User: The target is the DUF2171 domain-containing protein from Parahaliea.

Target sequence: MSKLEVSLDHARLVIGLQGQQLGLARTAELDPDTGVVVQLNLETRWQRIAIPWRRVTFLPERDVFQLTRSGGNGRPYSP

Starting nanobody, numbered sequentially: EVQLVESGGGLVQPGGSLRLSCAASGSISGFVLMAWYRQAPGKGRELVAGITRDGTLYYADSVKGRFTISRDNAKNTLYLQMNSLRPEDTAVYYCAFLRFDRGTLSVRRYWGQGTLVTVSS

Predicted complex (target, then binder):
Amino acid sequence: MSKLEVSLDHARLVIGLQGQQLGLARTAELDPDTGVVVQLNLETRWQRIAIPWRRVTFLPERDVFQLTRSGGNGRPYSP
Amino acid sequence: EVQLVESGGGLVQPGGSLRLSCAASGSISGFVLMAWYRQAPGKGRELVAGITRDGTLYYADSVKGRFTISRDNAKNTLYLQMNSLRPEDTAVYYCAFLRFDRGTLSVRRYWGQGTLVTVSS
Repeated sequence: MSKLEVSLDHARLVIGLQGQQLGLARTAELDPDTGVVVQLNLETRWQRIAIPWRRVTFLPERDVFQLTRSGGNGRPYSP
Repeated sequence: EVQLVESGGGLVQPGGSLRLSCAASGSISGFVLMAWYRQAPGKGRELVAGITRDGTLYYADSVKGRFTISRDNAKNTLYLQMNSLRPEDTAVYYCAFLRFDRGTLSVRRYWGQGTLVTVSS
């Protein structure tokens, strides 16, 4: 699966499970064949961390990403 | 919301050139990826070239050095200059524009209707 790095329309805060500020997301990785986002790139003070898209959710009222607890039944995403 | 219309396809001999255009019905500055795809008969659609909002360029290996993607934001138009054309470049070419939906951040993709390029001696 090829990935293509794309910029978000603006930087967004990424918060942890407890609401703690983790850093900013400015870019994501996209599968251009399907149009699916596969990865969010988290920038912290020290490093850039790839977060699988399944491990974040978007909170539109706060305009932030939040890490999620995934894999509740042993199959991470079963729509 | 945005409509895309491709033009510039046609019949050309091997080694020839064509320039494809994709006119958008509105501003293209908000899209995160603007790209050309192609689909040959009996095959899947493949990404040929793309330009990100930031100006980063992508080319499939099969077209590097022969094709050039560009855009004109004032005219809301995406271009593909195709040089040194080969019979295997024969396909319907589609432009596609991608952006994040503001409410859900899912990706929305908009397609044109396609323009046929035939490379034959």

Expert: Every structure and binding outcome here is a computed prediction, not a measurement.

User: What do Leu98→Arg and Phe100→Arg do to the nanobody?

Expert: This variant is predicted to bind far more weakly than the starting design. In CDR3, Leu98 rests on target Leu30 and Gly35, and Phe100 on target Val6, Leu8 and Val37. With both arginines, no reliable pose emerges, plausibly because they suit this nonpolar surface poorly.

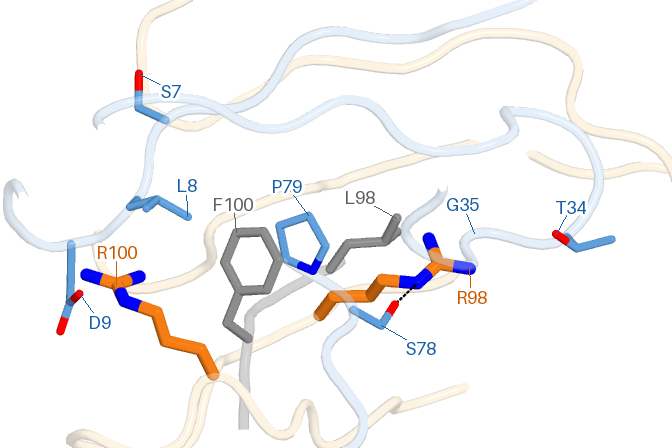
Leu98→Arg and Phe100→Arg, old side chains gray and new orange, with target residues including Leu8 and Gly35 in blue. These views use one predicted model apiece and draw its polar contacts as dashes; the text follows the consensus of the predictions, so the two can differ.

User: And Arg109→Leu?

Expert: It is far inferior by the score. Arg109 in CDR3 only grazes target Thr34 and Gly35, yet leucine leaves the pose uncertain. Those light contacts do not explain the loss.

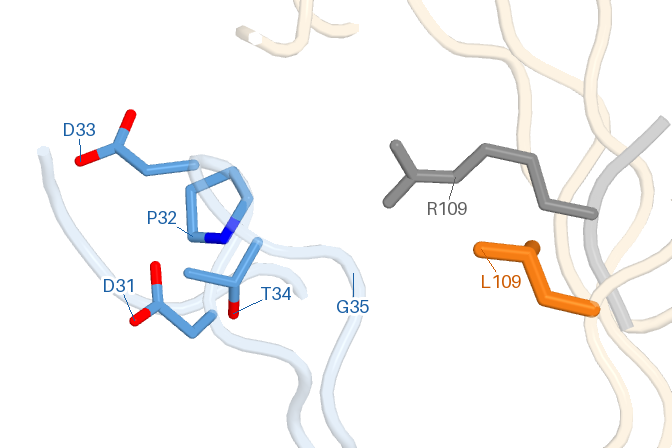
Arg109→Leu with target Asp31 through Gly35.

User: What about Leu33→Gln in CDR1?

Expert: Predicted binding is much weaker. Leu33 lies against target Leu4 and Leu30, and the variant cannot be placed confidently. A polar amide is probably a poor partner for these leucines.

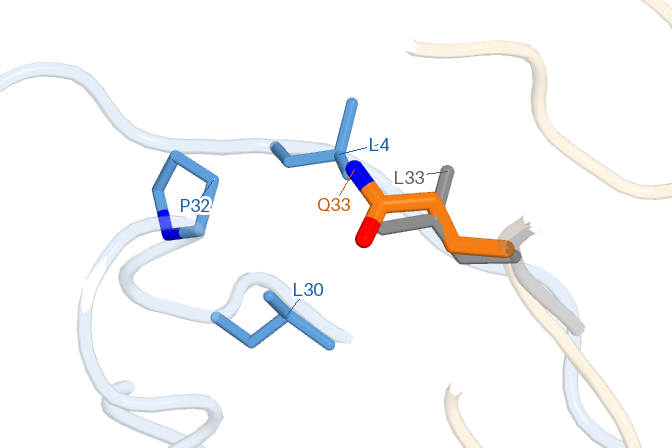
Leu33→Gln with target Leu4, Leu30 and Pro32.

User: How do Val32→Ile and Leu98→Asn fare?

Expert: The pair is inferior by the score. Val32 in CDR1 originally meets target Val6, and Leu98 covers target Leu30 and Gly35. The variant has no dependable pose, and either substitution could be responsible.

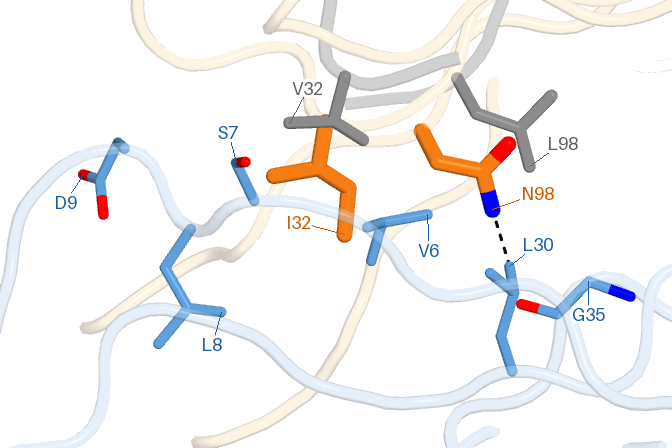
Val32→Ile and Leu98→Asn with target Val6, Leu30 and Gly35.

User: What does Val107→Ile do in CDR3?

Expert: Predicted binding is about unchanged, so the starting design remains the current lead. Valine touches target Val37, and the larger isoleucine also reaches target Leu30 and Gly35, without evident benefit.

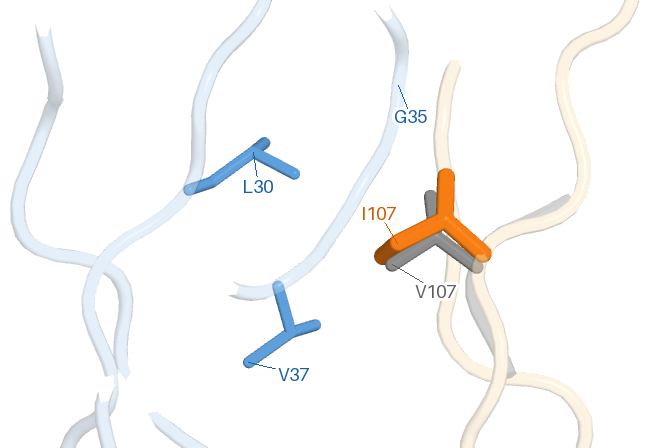
Val107→Ile with target Leu30, Gly35 and Val37.

User: And Leu33→Met with Arg53→Gln?

Expert: This variant is predicted to bind more weakly. Leu33 contacts target Leu4 and Leu30, while Arg53 in CDR2 hydrogen-bonds to the backbone of target Leu8. Replacing both leaves the pose unresolved and their effects inseparable.

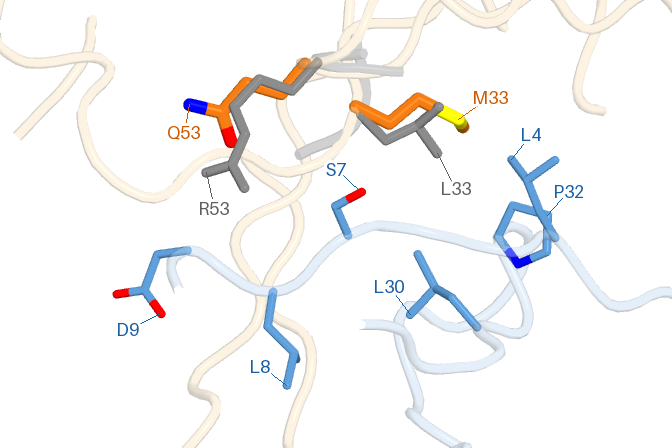
Leu33→Met and Arg53→Gln, overlaid on the earlier pose, with target Leu4, Leu8 and Leu30.

User: What about Asp54→Ser with Phe100→Arg?

Expert: By the score, it is far inferior. Asp54 in CDR2 hydrogen-bonds to target Ser7, and Phe100 sits on target Val6, Leu8 and Val37. Both Arg100 variants lack a reliable pose, which casts suspicion on that charge, though neither isolates it.

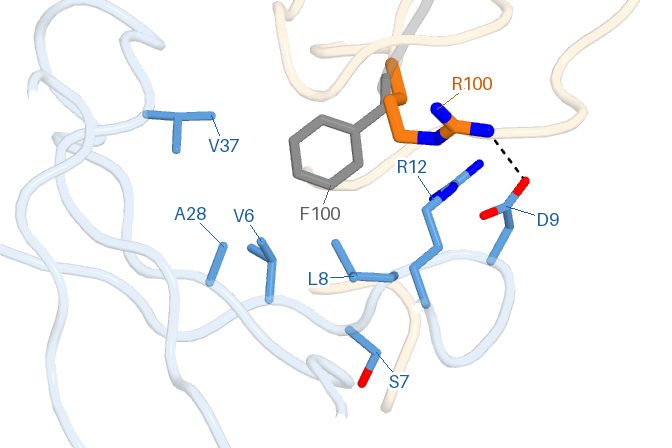
Phe100→Arg with target Val6, Leu8 and Val37.

User: What happens with Phe31→Ile and Leu105→Gly?

Expert: The variant is predicted to bind more tightly and becomes the current lead. Position 31 in CDR1 makes no steady contact before or after. Leu105 in CDR3 lies against target Arg12, Phe58 and Phe65, whereas glycine only brushes target Trp53 and Phe58.

The pose shifts, and Phe100 leaves target Val6 and Leu8 for the leucine's former site. Arg53 trades its hydrogen bond for packing against target Ser7 and Asp9. Glycine may make room for the aromatic ring, although Ile31 could also contribute.

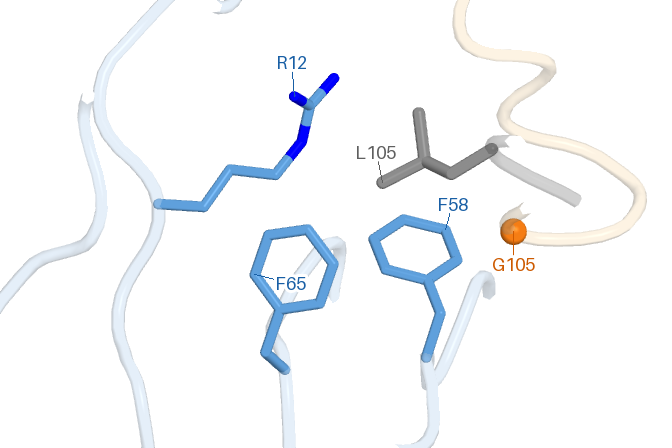
Leu105→Gly with target Arg12, Phe58 and Phe65.

User: How about Val32→Asp and Phe100→Leu?

Expert: Binding is predicted to be far weaker than the current lead's. Val32 meets target Val6, and Phe100 now meets target Arg12, Phe58 and Phe65. No convincing pose remains, perhaps because a charge faces valine, aromatic packing is lost, or both.

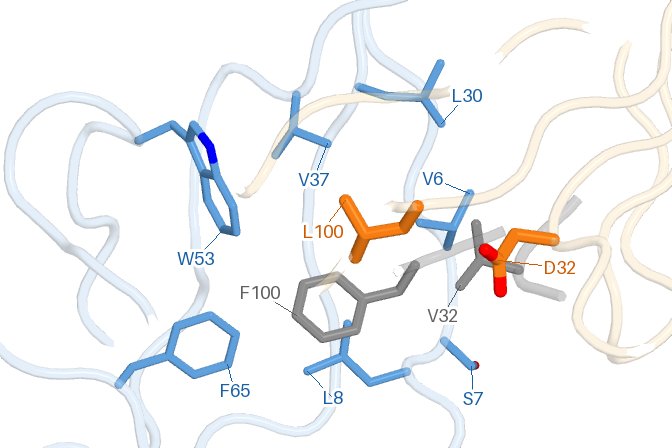
Val32→Asp and Phe100→Leu with target Val6, Val37 and Phe65.

User: And Leu98→Asp?

Expert: It is superior by the score and is carried forward. Leucine presses on target Leu30, while aspartate hardly touches target Leu30 and Gly35. Meanwhile, the binder's Arg109 stops packing against target Gly35 and moves its hydrogen bond from the backbone of target Thr34 to that of Pro32. The negative aspartate may help orient this arginine.

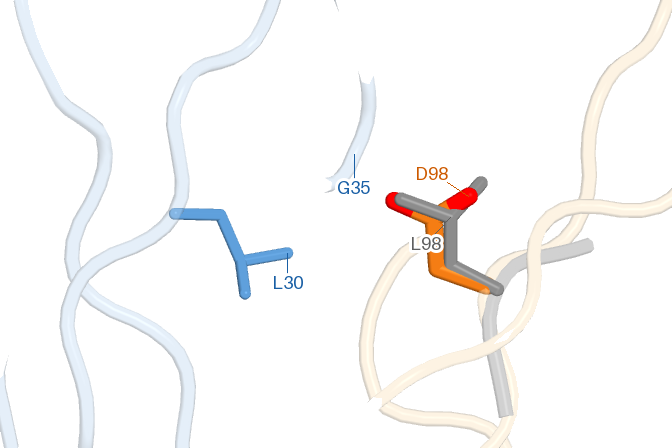
Leu98→Asp with target Leu30 and Gly35.

User: What does Arg109→His do?

Expert: The variant is predicted to bind much more weakly. Arginine hydrogen-bonds to the backbone of target Pro32, and histidine yields no trustworthy pose. Being shorter and mostly neutral, it probably cannot fill the same role.

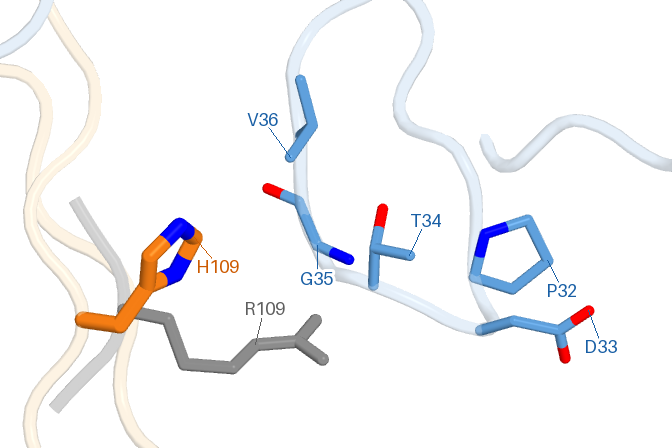
Arg109→His with target Pro32 through Val36.

User: What about Gly105→Leu?

Expert: This reversal is far inferior by the score. Glycine skims target Trp53, Phe58 and Phe65, and restoring leucine leaves the pose uncertain. Leucine may now compete with the binder's Phe100 for the same site.

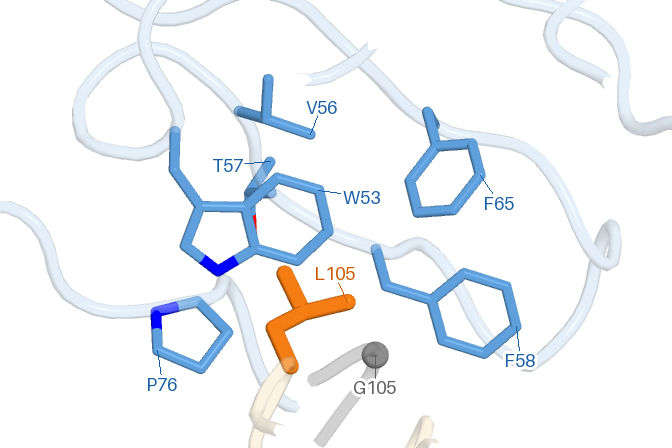
Gly105→Leu with target Trp53, Phe58 and Phe65.

User: And Ser106→Met with Arg109→Gln?

Expert: Much weaker binding is predicted. Ser106 in CDR3 grazes target Val37 and Trp53, while methionine finds no steady contact. Gln109 keeps the backbone hydrogen bond to target Pro32 and rests on target Thr34 and Gly35, and framework Tyr37 gains packing against that proline. These contacts do not explain the drop. Losing a positive charge near target Asp31 and Asp33 might, but Met106 could also matter.

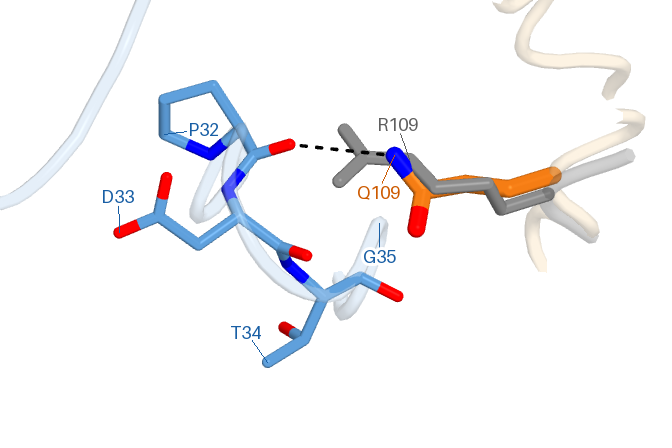
Arg109→Gln with target Pro32 through Gly35.

User: How does Asp98→Thr fare?

Expert: It is inferior by the score. Threonine packs against target Leu30, which aspartate only brushes, and Arg109 regains its hydrogen bond to the backbone of target Thr34. Both features recall Leu98, suggesting that negative charge matters more here than packing.

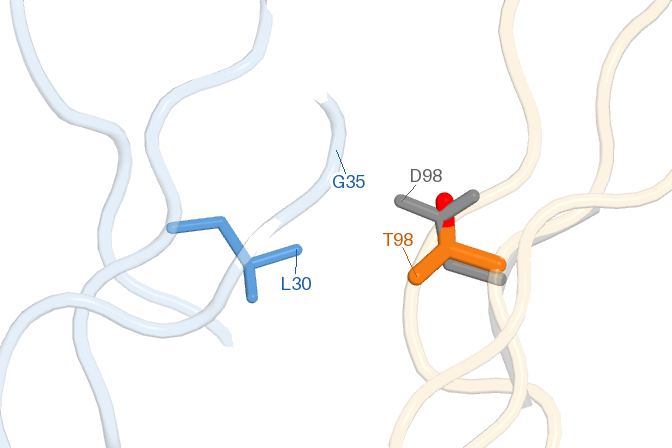
Asp98→Thr with target Leu30 and Gly35.

User: What about Thr52→Glu in CDR2?

Expert: Predicted binding is far weaker. Threonine lightly touches target Glu5 and Val6, and glutamate skims target Leu4 through Ser7. Repulsion from target Glu5 may outweigh a new salt bridge between binder Arg102 and target Asp9.

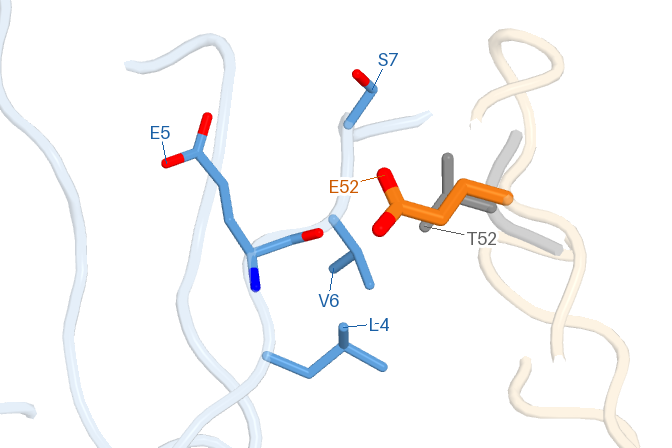
Thr52→Glu with target Leu4 through Ser7.

User: And Tyr58→Leu with Gly103→Arg?

Expert: This variant is predicted to bind more tightly, making it the current lead. In CDR2, Tyr58 contacts target Met1, whereas leucine settles against target Leu4. Binder Leu33 also gains packing against target Pro32. Position 103 in CDR3 only grazes target Pro60 either way. Better nonpolar packing is a plausible cause, but neither substitution is tested alone.

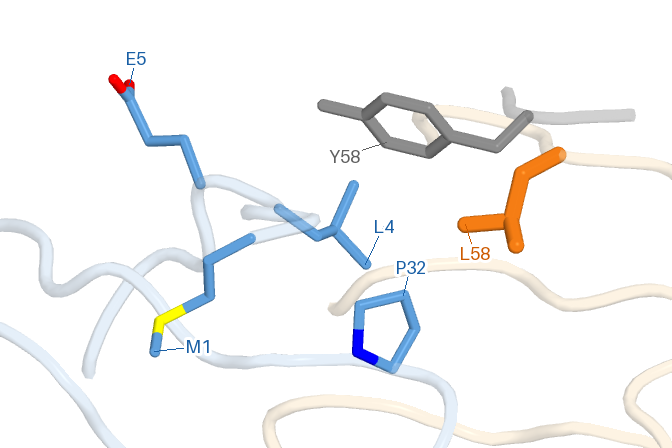
Tyr58→Leu with target Met1, Leu4 and Pro32.

User: What do Thr52→Met and Arg109→Ser do?

Expert: Together they are far inferior by the score. Thr52 now rests on target Leu4, and Arg109 hydrogen-bonds to the backbones of target Pro32 and Asp33. The variant has no reliable pose, possibly because methionine crowds the strand or serine lacks arginine's reach and charge.

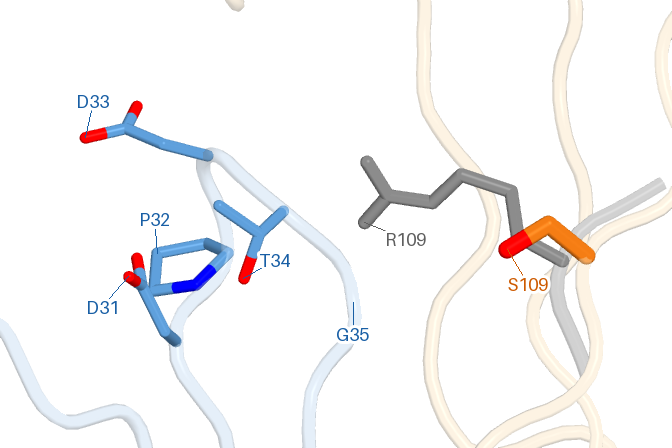
Arg109→Ser, overlaid on the earlier pose, with target Asp31 through Gly35.

User: How about Gly30→Pro and Phe100→Trp?

Expert: They are about level by the score, so the current lead stays. In CDR1, proline packs against target Asp9, which glycine only brushes. Phe100 contacts target Arg12, Phe58 and Phe65, while tryptophan instead covers target Val6 through Asp9 and Val37, hydrogen-bonding to the backbone of target Ser7. Binder Leu33, Ser106 and Val107 gain packing, but Arg53 loses its own against target Ser7 and Asp9, so the changes may cancel.

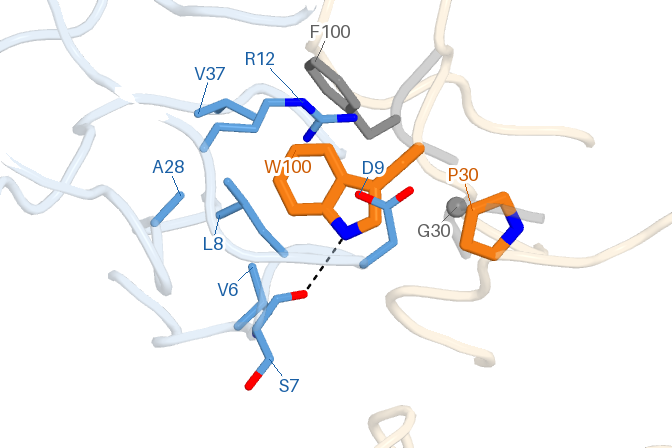
Gly30→Pro and Phe100→Trp with target Val6 through Asp9, Arg12 and Val37.

User: And Arg102→Glu with Gly105→Ile?

Expert: The variant is predicted to bind more weakly. Arg102 in CDR3 lies on target Phe58, near the like-charged target Arg12. Glutamate forms a salt bridge with that arginine but approaches the negative target Asp9. Ile105 replaces glycine's light contacts with packing against target Val56, Thr57 and Phe65.

Binder Arg53 exchanges packing for hydrogen bonds and a salt bridge, and Phe100 loses its packing against target Arg12. Either the new repulsion or bulk at position 105 could explain the result.

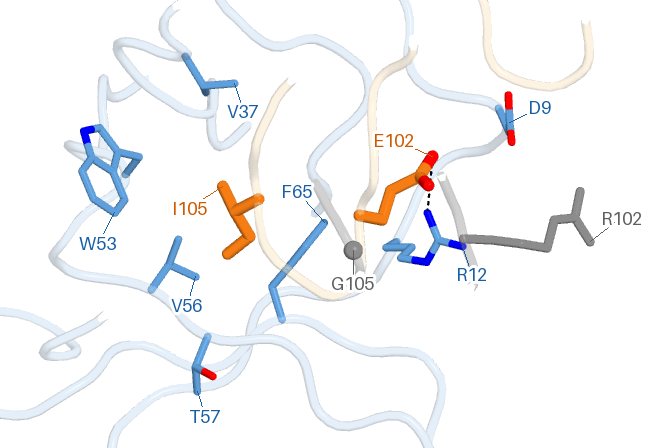
Arg102→Glu and Gly105→Ile, with the old binder overlaid on the new pose, beside target Asp9, Arg12, Val56 and Phe65.

User: Which design is best overall?

Expert: The current lead, carrying Phe31→Ile, Tyr58→Leu, Leu98→Asp, Gly103→Arg and Leu105→Gly, is predicted to bind far more tightly than the start, with a confidently modelled interface.

Its sequence: EVQLVESGGGLVQPGGSLRLSCAASGSISGIVLMAWYRQAPGKGRELVAGITRDGTLLYADSVKGRFTISRDNAKNTLYLQMNSLRPEDTAVYYCAFDRFDRRTGSVRRYWGQGTLVTVSS

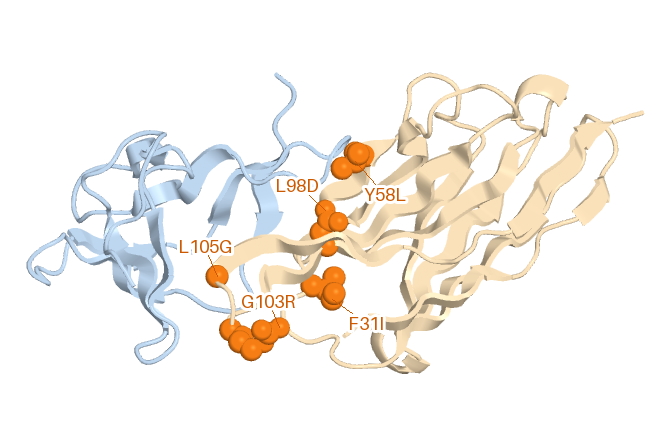
The final complex, with the target pale blue, the binder pale orange and side chains differing from the start as orange spheres.

User: What does this target want from a binder?

Expert: The predictions favor nonpolar side chains against its strands and adjoining loops: Val32 on target Val6, Leu33 and Leu58 on target Leu4, and valine or isoleucine at 107 on target Val37. They favor an aromatic residue at 100, with phenylalanine meeting target Arg12, Phe58 and Phe65, and Gly105 apparently leaving it room.

On the polar side, binder Tyr37 and Arg109 hydrogen-bond to the backbone of the target's Pro32 loop, and Arg53 lies along target Ser7 and Asp9. Aspartate at 98 is preferred over leucine or threonine despite touching the target less.

The predictions argue against replacing Arg109, putting glutamine at 33 or glutamate in place of Thr52, and restoring bulk at 105. Charges at 32 and 100 also look unfavorable, though that evidence comes only from paired substitutions.